The binder covered a surface made mostly of loops on the Rieske iron-sulfur subunit of the cytochrome bc1 complex from Actinomycetota. A cluster of acidic side chains lay in this surface, along with valine, proline and an exposed phenylalanine. The binder, an 85-residue miniprotein, laid two helices across it.

Target sequence: MAQVSRREVLAGVCGIAALSVAGAPQASASAVKKLADGRLSVNIKALPALKEVGGSVRVGSLKGQPVGLSRTGPSTFIAFSLMCPHQGVTVVKSETGWECKAHGSQFESDGELTFGPATTRLPQVRAKVSGSKVIIG

Starting binder sequence: SEKERIIRELLKYLIYLIRRLQRKQAILRMTQRMLRDLERKRRRSRPEEEFVATLRRQIPMLRRQIVRAKREIREVIREIIRVAQ

Co-folded model of the target and the binder:
Amino acid sequence: MAQVSRREVLAGVCGIAALSVAGAPQASASAVKKLADGRLSVNIKALPALKEVGGSVRVGSLKGQPVGLSRTGPSTFIAFSLMCPHQGVTVVKSETGWECKAHGSQFESDGELTFGPATTRLPQVRAKVSGSKVIIG
Amino acid sequence: SEKERIIRELLKYLIYLIRRLQRKQAILRMTQRMLRDLERKRRRSRPEEEFVATLRRQIPMLRRQIVRAKREIREVIREIIRVAQ
């Protein structure tokens, strides 16, 4: 007779590859610059994680919040806060997107909610594509 | 050629969208199974009751996401056809 916990059930659903992921790959300092006005300038070509659609990476912080960036189409990107909307715990990269280790909320690479006590997606942050760069903020 | 490059990129995008749709469908099936198992239990702990509420919210959300994902796929297919002409 198996006892089913929230964590065990969520791990079963999204744990297809139960990897011990040591944090999300982070963008190198040379790929991301903080502009004078506080916005982030991300050099897309310098980030292998963004080469393919569905790739995503943590790119820095904006107003004290960690920020992720994802390629969502051939020339489209979305930026989002990595603070879980449930209780503000920073999410980490998983095999298929992002997950909150506190209560098990899970998100796609682009921040769309797939599971959890969270009730909304990872909050979007303004992002504008300009040539080979994405300006976030 | 430029047309061939555009089609190649759209095909990569289409593959990504199909895999995303398949993941959502798998998650929906698992969510439905978990909800059925928990609803059959004679007694549930407070955390289990909260989890049931979460699963009940997740099902309609996943169904809406699946509808949107299918629409996105159709739109990319139409674009591939348009470019190929």

All structures and outcomes here were computed, with each substitution's effect inferred from a modelled interface and never measured. Each variant was built on the best design so far and compared with it.

The first variant carried Arg78Ile, in the binder's second helix, where the arginine had no consistent contact with the target. The predictions called it a wash. Isoleucine made no lasting contact either, so the interface probably had little stake in this charge. The starting design stayed in place.

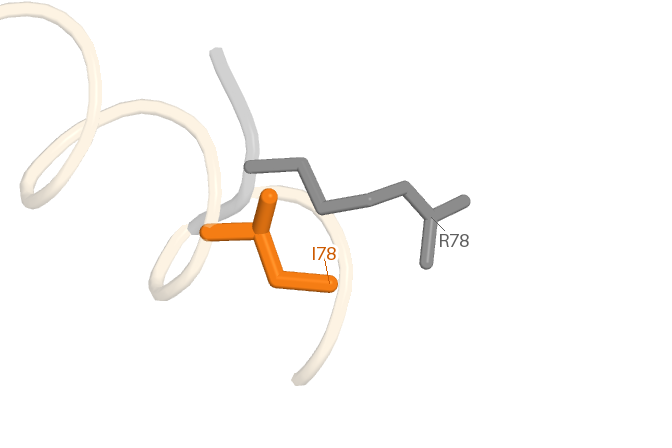
Arg78Ile, with no target residue near enough to draw; in the close-ups, old side chains are gray, new ones orange and target residues blue. Each close-up shows one of several predicted models, with close polar atoms joined by dashes; only those that persist from model to model count as bonds in the text.

Arg20Gln changed a residue in the first helix that formed salt bridges with the target's Asp110 and Glu112. Our calculations indicated that it strongly disfavored complex formation, and the binder could no longer be placed with confidence. Glutamine can donate hydrogen bonds but has no charge, which suggested that this acidic patch needed more than a polar partner.

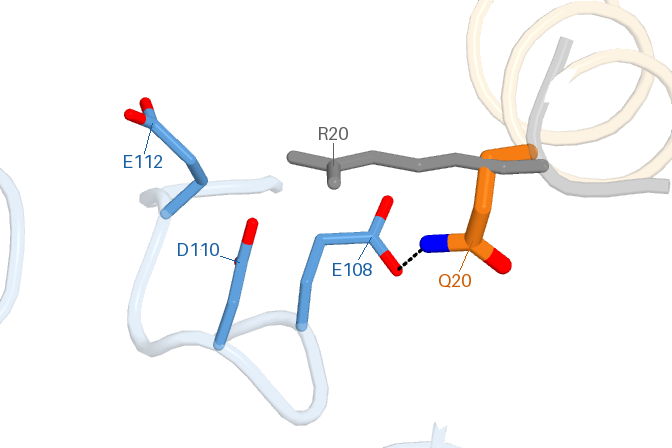
Arg20Gln with the target's Glu108, Asp110 and Glu112.

Arg20Lys replaced the same bridging arginine with another positive residue. As far as predicted binding went, it was detrimental. Lysine rested against the target's Glu108 and made neither of the original salt bridges. Charge alone was apparently not enough: arginine reaches farther, and its broad guanidinium group can engage neighboring carboxylates together.

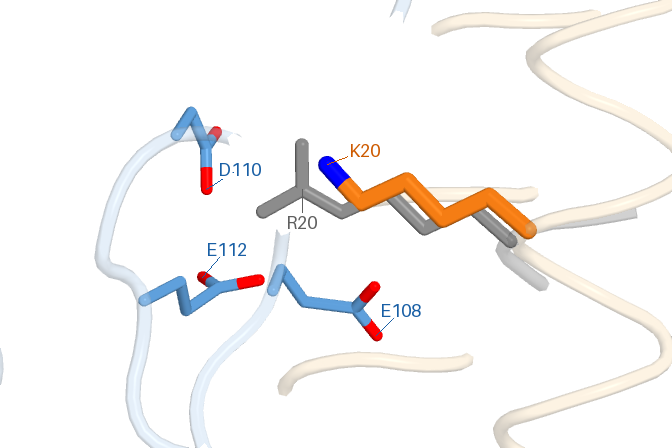
Arg20Lys beside target residues Glu108, Asp110 and Glu112.

Leu62Ser altered a second-helix residue that only grazed the target's Thr114. Relative to the best design so far, it made the modelled interaction weaker. Serine had no regular target contact, and the binder's Met61 lost its hold on Thr114, although its Tyr13 gained a hydrogen bond to the backbone of the target's Thr72. The leucine may have helped support the packing around it.

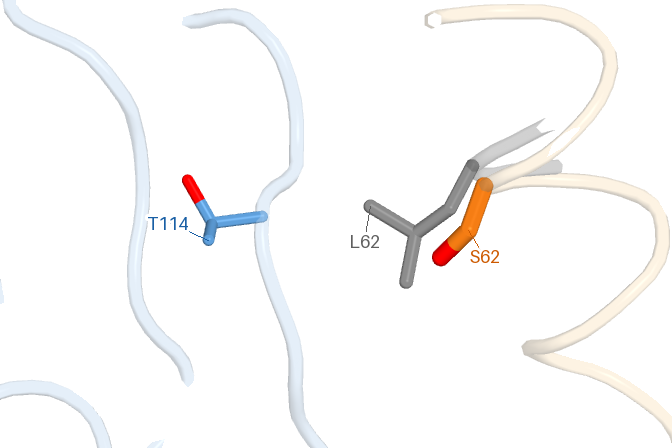
Leu62Ser and the target's Thr114.

Farther along that helix, Arg68Leu replaced an arginine that paired with the target's Glu112. Here was the deal with this variant: it was predicted to bind worse. Leucine did not engage the target, and the likely cost was the missing salt bridge, which a hydrocarbon side chain cannot supply.

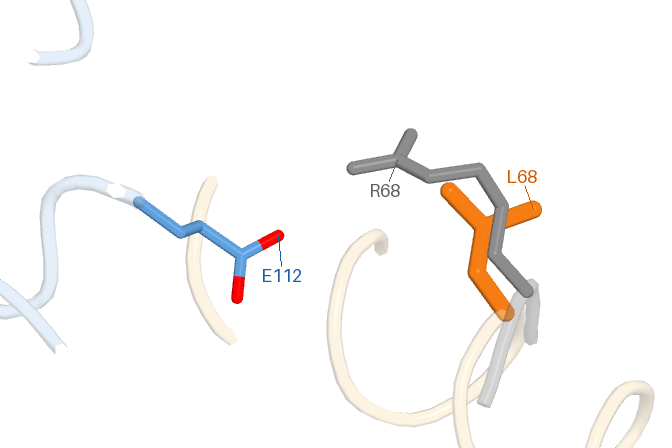
Arg68Leu and the target's Glu112.

Arg23Lys changed a first-helix residue that lay against the target's Thr96 and formed a salt bridge with Glu108. Carrying it, the binder formed a computed interaction weaker than that of the best design so far. Lysine merely brushed both residues, and the binder's Met34 slipped off the target's Phe115. As at position 20, lysine seemed to lack the reach or shape to stand in for arginine.

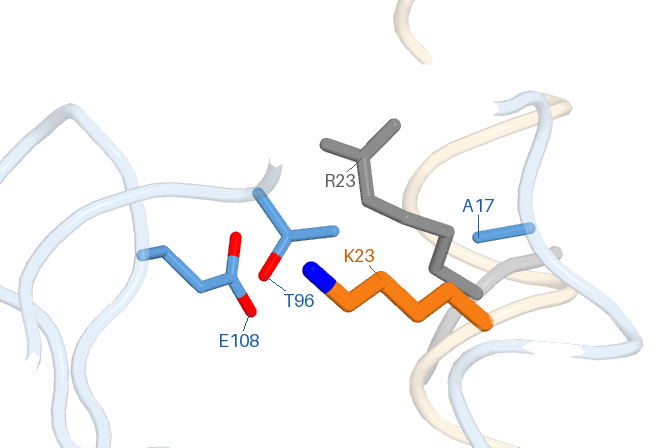
Arg23Lys with target residues Ala17, Thr96 and Glu108.

Arg68Tyr put an aromatic residue in place of the second helix's partner for the target's Glu112. It was likely a setback, by the predictions. Despite its length and hydroxyl group, tyrosine found no stable contact. Together with the leucine result, this pointed to a need for positive charge here.

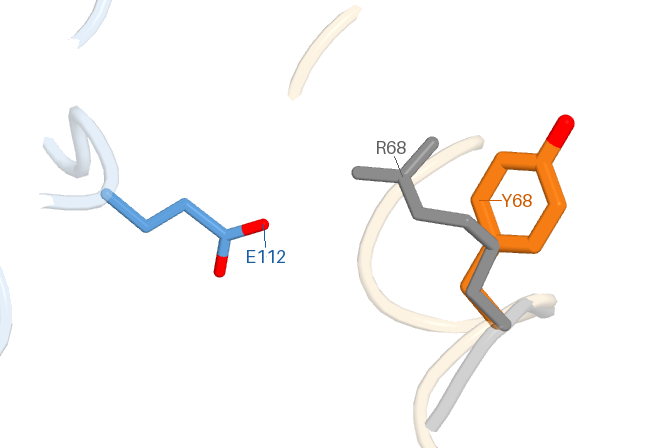
Arg68Tyr shown with the target's Glu112.

Arg20His returned to the arginine that bridged the target's Asp110 and Glu112. The calculations indicated that it heavily disfavored the complex, leaving no trustworthy binding arrangement. Histidine is short and mostly uncharged at neutral pH. Both uncharged replacements had fared worse than lysine, consistent with charge and geometry each contributing.

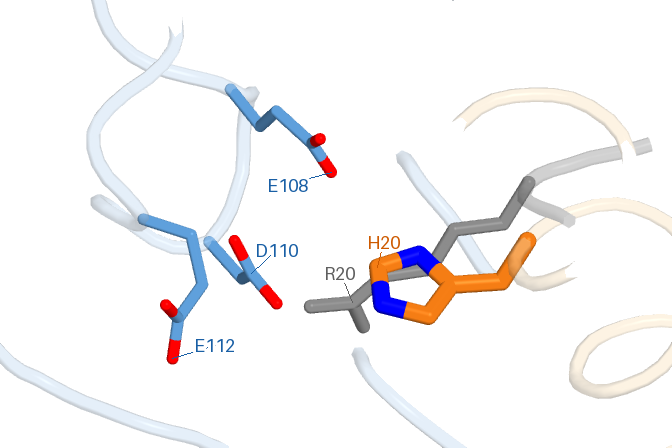
Arg20His near Glu108, Asp110 and Glu112 of the target.

Ile27Thr changed a first-helix residue in glancing contact with the target's Thr114. For predicted binding, the substitution was detrimental. Threonine still skimmed Thr114, but the binder's Met61 lost contact with that residue, as it had with Leu62Ser. A smaller, more polar side chain may have loosened the packing between the helices and this loop.

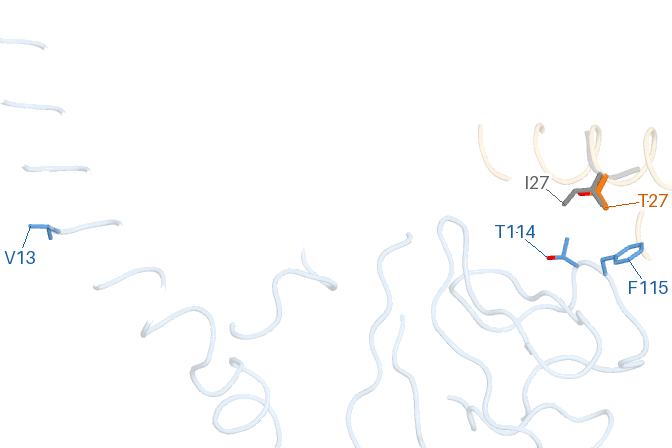
Ile27Thr with the target's Val13, Thr114 and Phe115.

Met34Leu replaced a first-helix methionine that nestled against the target's Val9, Val13 and Phe115. It left the modelled interaction neither stronger nor weaker. Leucine kept only the Val9 contact, while the binder's Arg20 gained one with the target's Glu108. The methionine's other contacts were apparently dispensable or offset, but the substitution was not carried forward.

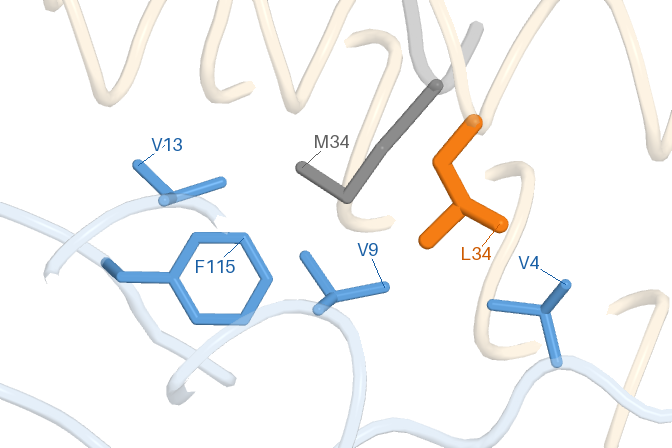
Met34Leu among target residues Val4, Val9, Val13 and Phe115.

Tyr16Ala removed a first-helix ring that lay over the target's Val53 and Gly54. This variant was predicted to bind far worse. Alanine still reached Val53 but not Gly54, and a new contact between the binder's Arg20 and the target's Glu108 did not make up the difference. Glycine leaves backbone exposed for a flat ring to cover, and a methyl group was probably too small for that job.

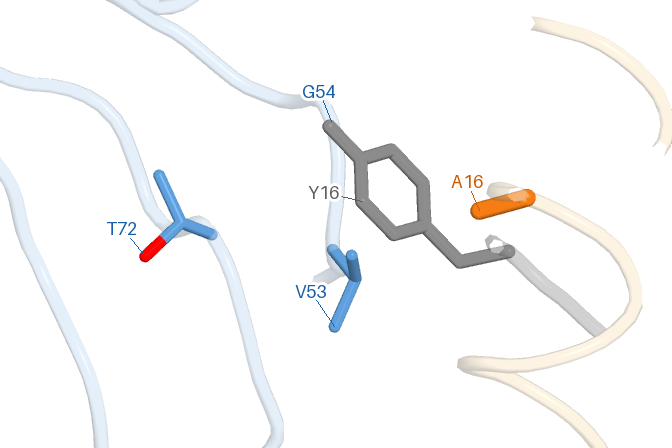
Tyr16Ala with the target's Val53, Gly54 and Thr72.

Thr31Trp enlarged a first-helix residue that just reached the target's Phe115. With it, the binder's computed interaction was much weaker than that of the best design so far, and its position on the target became uncertain. Without a reliable structure the cause was unclear, though the bulky indole may simply have had no room.

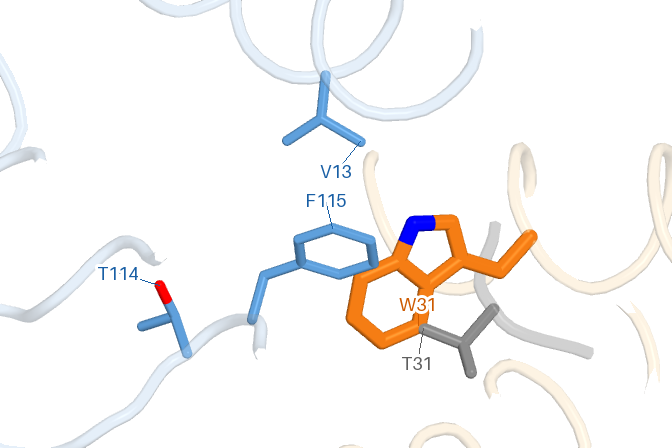
Thr31Trp beside the target's Val13, Thr114 and Phe115.

Met61Asn changed a second-helix residue that sat against the target's Leu113 and Thr114. The predictions marked it as a major setback. Asparagine kept only a faint touch on Leu113, and the binder's Arg20, Lys24 and Gln65 all lost interactions with the target's Glu112. New contacts from the binder's Tyr13 to Thr72 and Ile27 to Thr114 did not compensate. The long, nonpolar methionine probably helped seat the binder so that the nearby salt bridges could form.

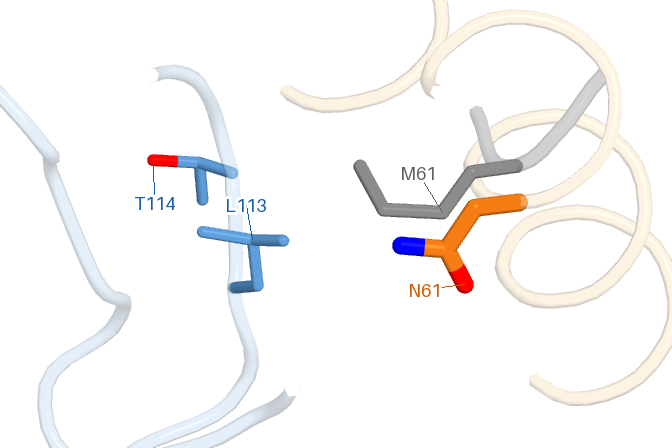
Met61Asn with target residues Leu113 and Thr114.

Tyr13Glu replaced a first-helix ring that contacted the target's Val53, Gly73 and Pro74. Our calculations indicated that it was neutral toward complex formation. Glutamate held on to Val53 alone. Elsewhere, the binder's Lys12 formed a salt bridge with the target's Glu52 and Arg20 met Glu108, while Met61 left Thr114. Gains and losses may have cancelled, and the tyrosine stayed for now.

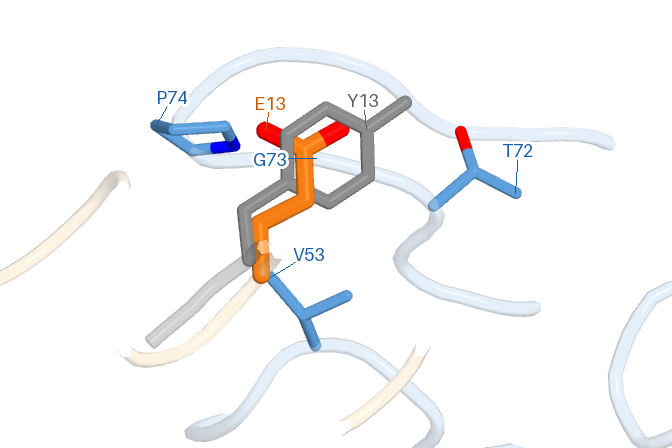
Tyr13Glu with the target's Val53, Thr72, Gly73 and Pro74.

Next door, Lys12His changed a lysine that, in the starting design, only brushed the target's Glu52. As far as predicted binding went, it was neutral. Histidine made no persistent contact, and the binder's Met34 lost touch with the target's Phe115. So tentative a contact with Glu52 had probably been worth little, and the starting design remained the best so far.

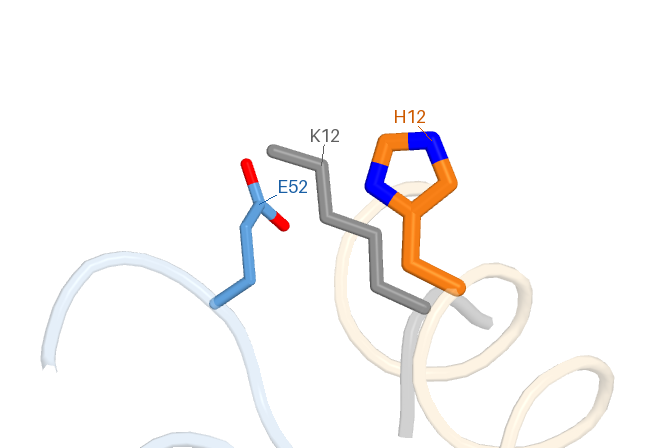
Lys12His and the target's Glu52.

Tyr13Leu offered an aliphatic replacement for the ring that met the target's Val53, Gly73 and Pro74. It made the modelled interaction stronger, and this variant became the best design so far. Leucine itself touched Val53, Thr72 and Pro74 only lightly. Around it, however, the binder's Glu9 settled against the target's Pro74, Lys12 paired with Glu52, and Arg20 reached Glu108.

A smaller side chain may have let these neighbors approach. Glutamate had brought the same Lys12 and Arg20 contacts with no net benefit, so the difference may have been that leucine also brought in Glu9 and preserved Met61's contact with Thr114.

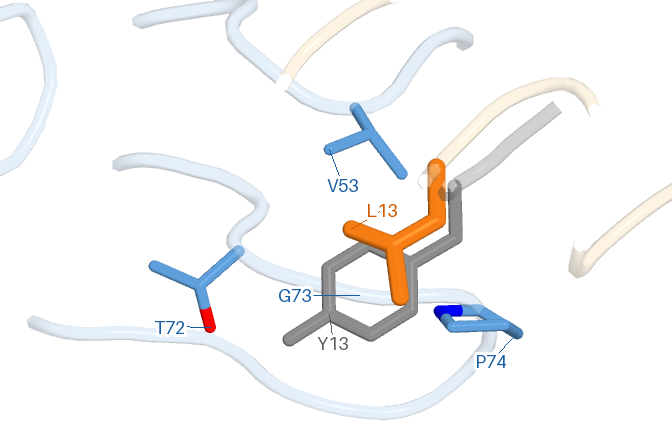
Tyr13Leu with the target's Val53, Thr72, Gly73 and Pro74.

On that new background, Glu9Phe replaced the first-helix glutamate now resting on the target's Pro74. The variant was predicted to bind far worse. Phenylalanine contacted Val53, Gly73 and Pro74, and the binder's Leu13 drew closer to Val53, but the whole binder shifted. Its Leu55 came away from the target's Phe115, and Met61 from Thr114. Extra packing at one end seemed to have come at the expense of the other.

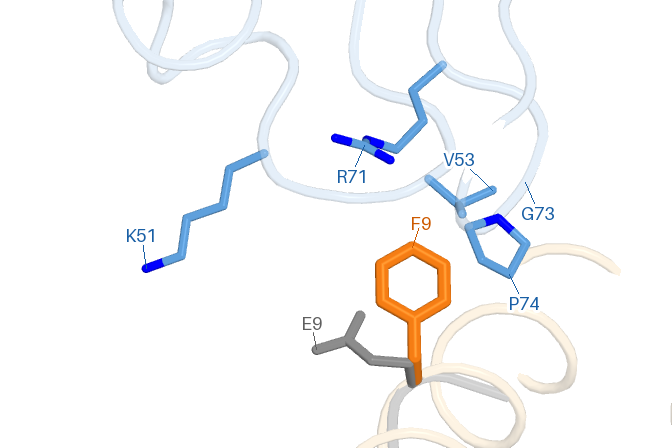
Glu9Phe, with the old binder laid onto the new pose, near the target's Lys51, Val53, Arg71, Gly73 and Pro74.

Gln58Leu, also added to the Tyr13Leu design, changed a second-helix residue that leaned on the target's Phe115 and hydrogen-bonded to the backbone of Gly116. Carrying it, the binder formed a stronger computed interaction, and the substitution was kept. Leucine gave up the hydrogen bond but stayed against Phe115. The binder's Met30 joined it there, Ile27 closed on the target's Thr114, and Tyr16 gained a hydrogen bond to Ser109. A nonpolar neighbor probably suited the phenyl ring better than an amide did.

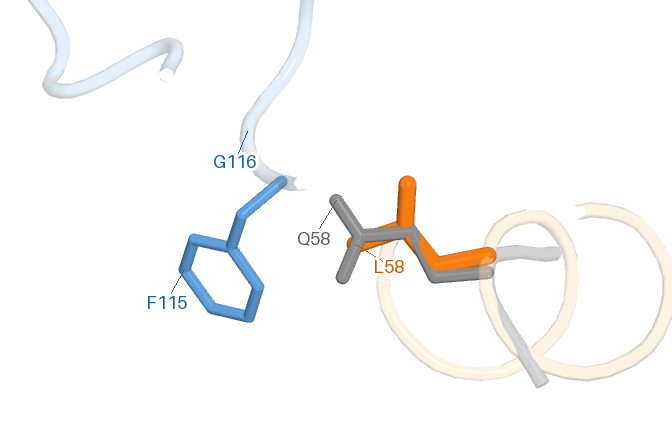
Gln58Leu with the target's Phe115 and Gly116.

With both leucines in place, Arg23Gly removed the side chain that contacted the target's Thr96 and paired with Glu108. It was likely a setback, according to the predictions. Glycine did not engage the target, and although the binder's Arg20 took up a salt bridge with Glu108, Tyr16 lost its hydrogen bond to Ser109. Glycine can also destabilize a helix, but since lysine had fallen short too, arginine's own contacts probably mattered.

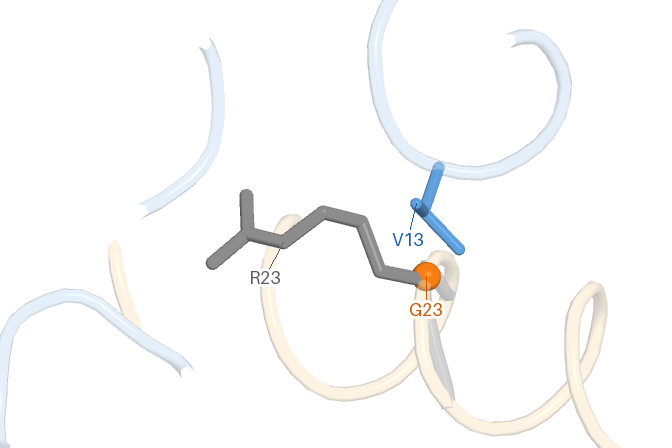
Arg23Gly, with the old binder laid onto the new pose and the target's Val13 drawn.

The best design overall carried Tyr13Leu and Gln58Leu. It was predicted to bind far better than the starting design, with a confidently modelled interface.

Final binder sequence: SEKERIIRELLKLLIYLIRRLQRKQAILRMTQRMLRDLERKRRRSRPEEEFVATLRRLIPMLRRQIVRAKREIREVIREIIRVAQ

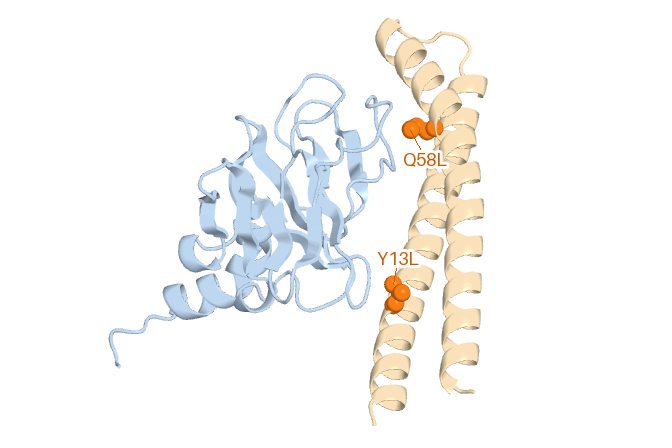
The final complex, with the target in pale blue, the binder in pale orange and the side chains that differ from the start as orange spheres.

Above all, the predictions favored positive charge facing the target's Glu108, Asp110 and Glu112. Arginine was preferred at binder positions 20, 23 and 68, and lysine was an inadequate substitute at both 20 and 23. The binder's Lys24 also bridged to this patch, though it was never varied.

Beside the acids, the predictions favored nonpolar packing on the target's Leu113, Thr114 and Phe115. That meant methionine at binder position 61 and leucine at 58, supported by Ile27 and Leu62. Toward the target's Val53 and Gly54, they favored keeping the large ring of the binder's Tyr16, with a more modest leucine at 13. Positions 12, 34 and 78 tolerated the substitutions tried.

The changes to avoid, on these predictions, were removing the interface arginines, trimming Tyr16, putting small polar residues at 27, 61 or 62, and adding aromatic bulk at 9 or 31. The favored side chains were those that appeared to let both helices sit against the target together, even when they made fewer contacts of their own.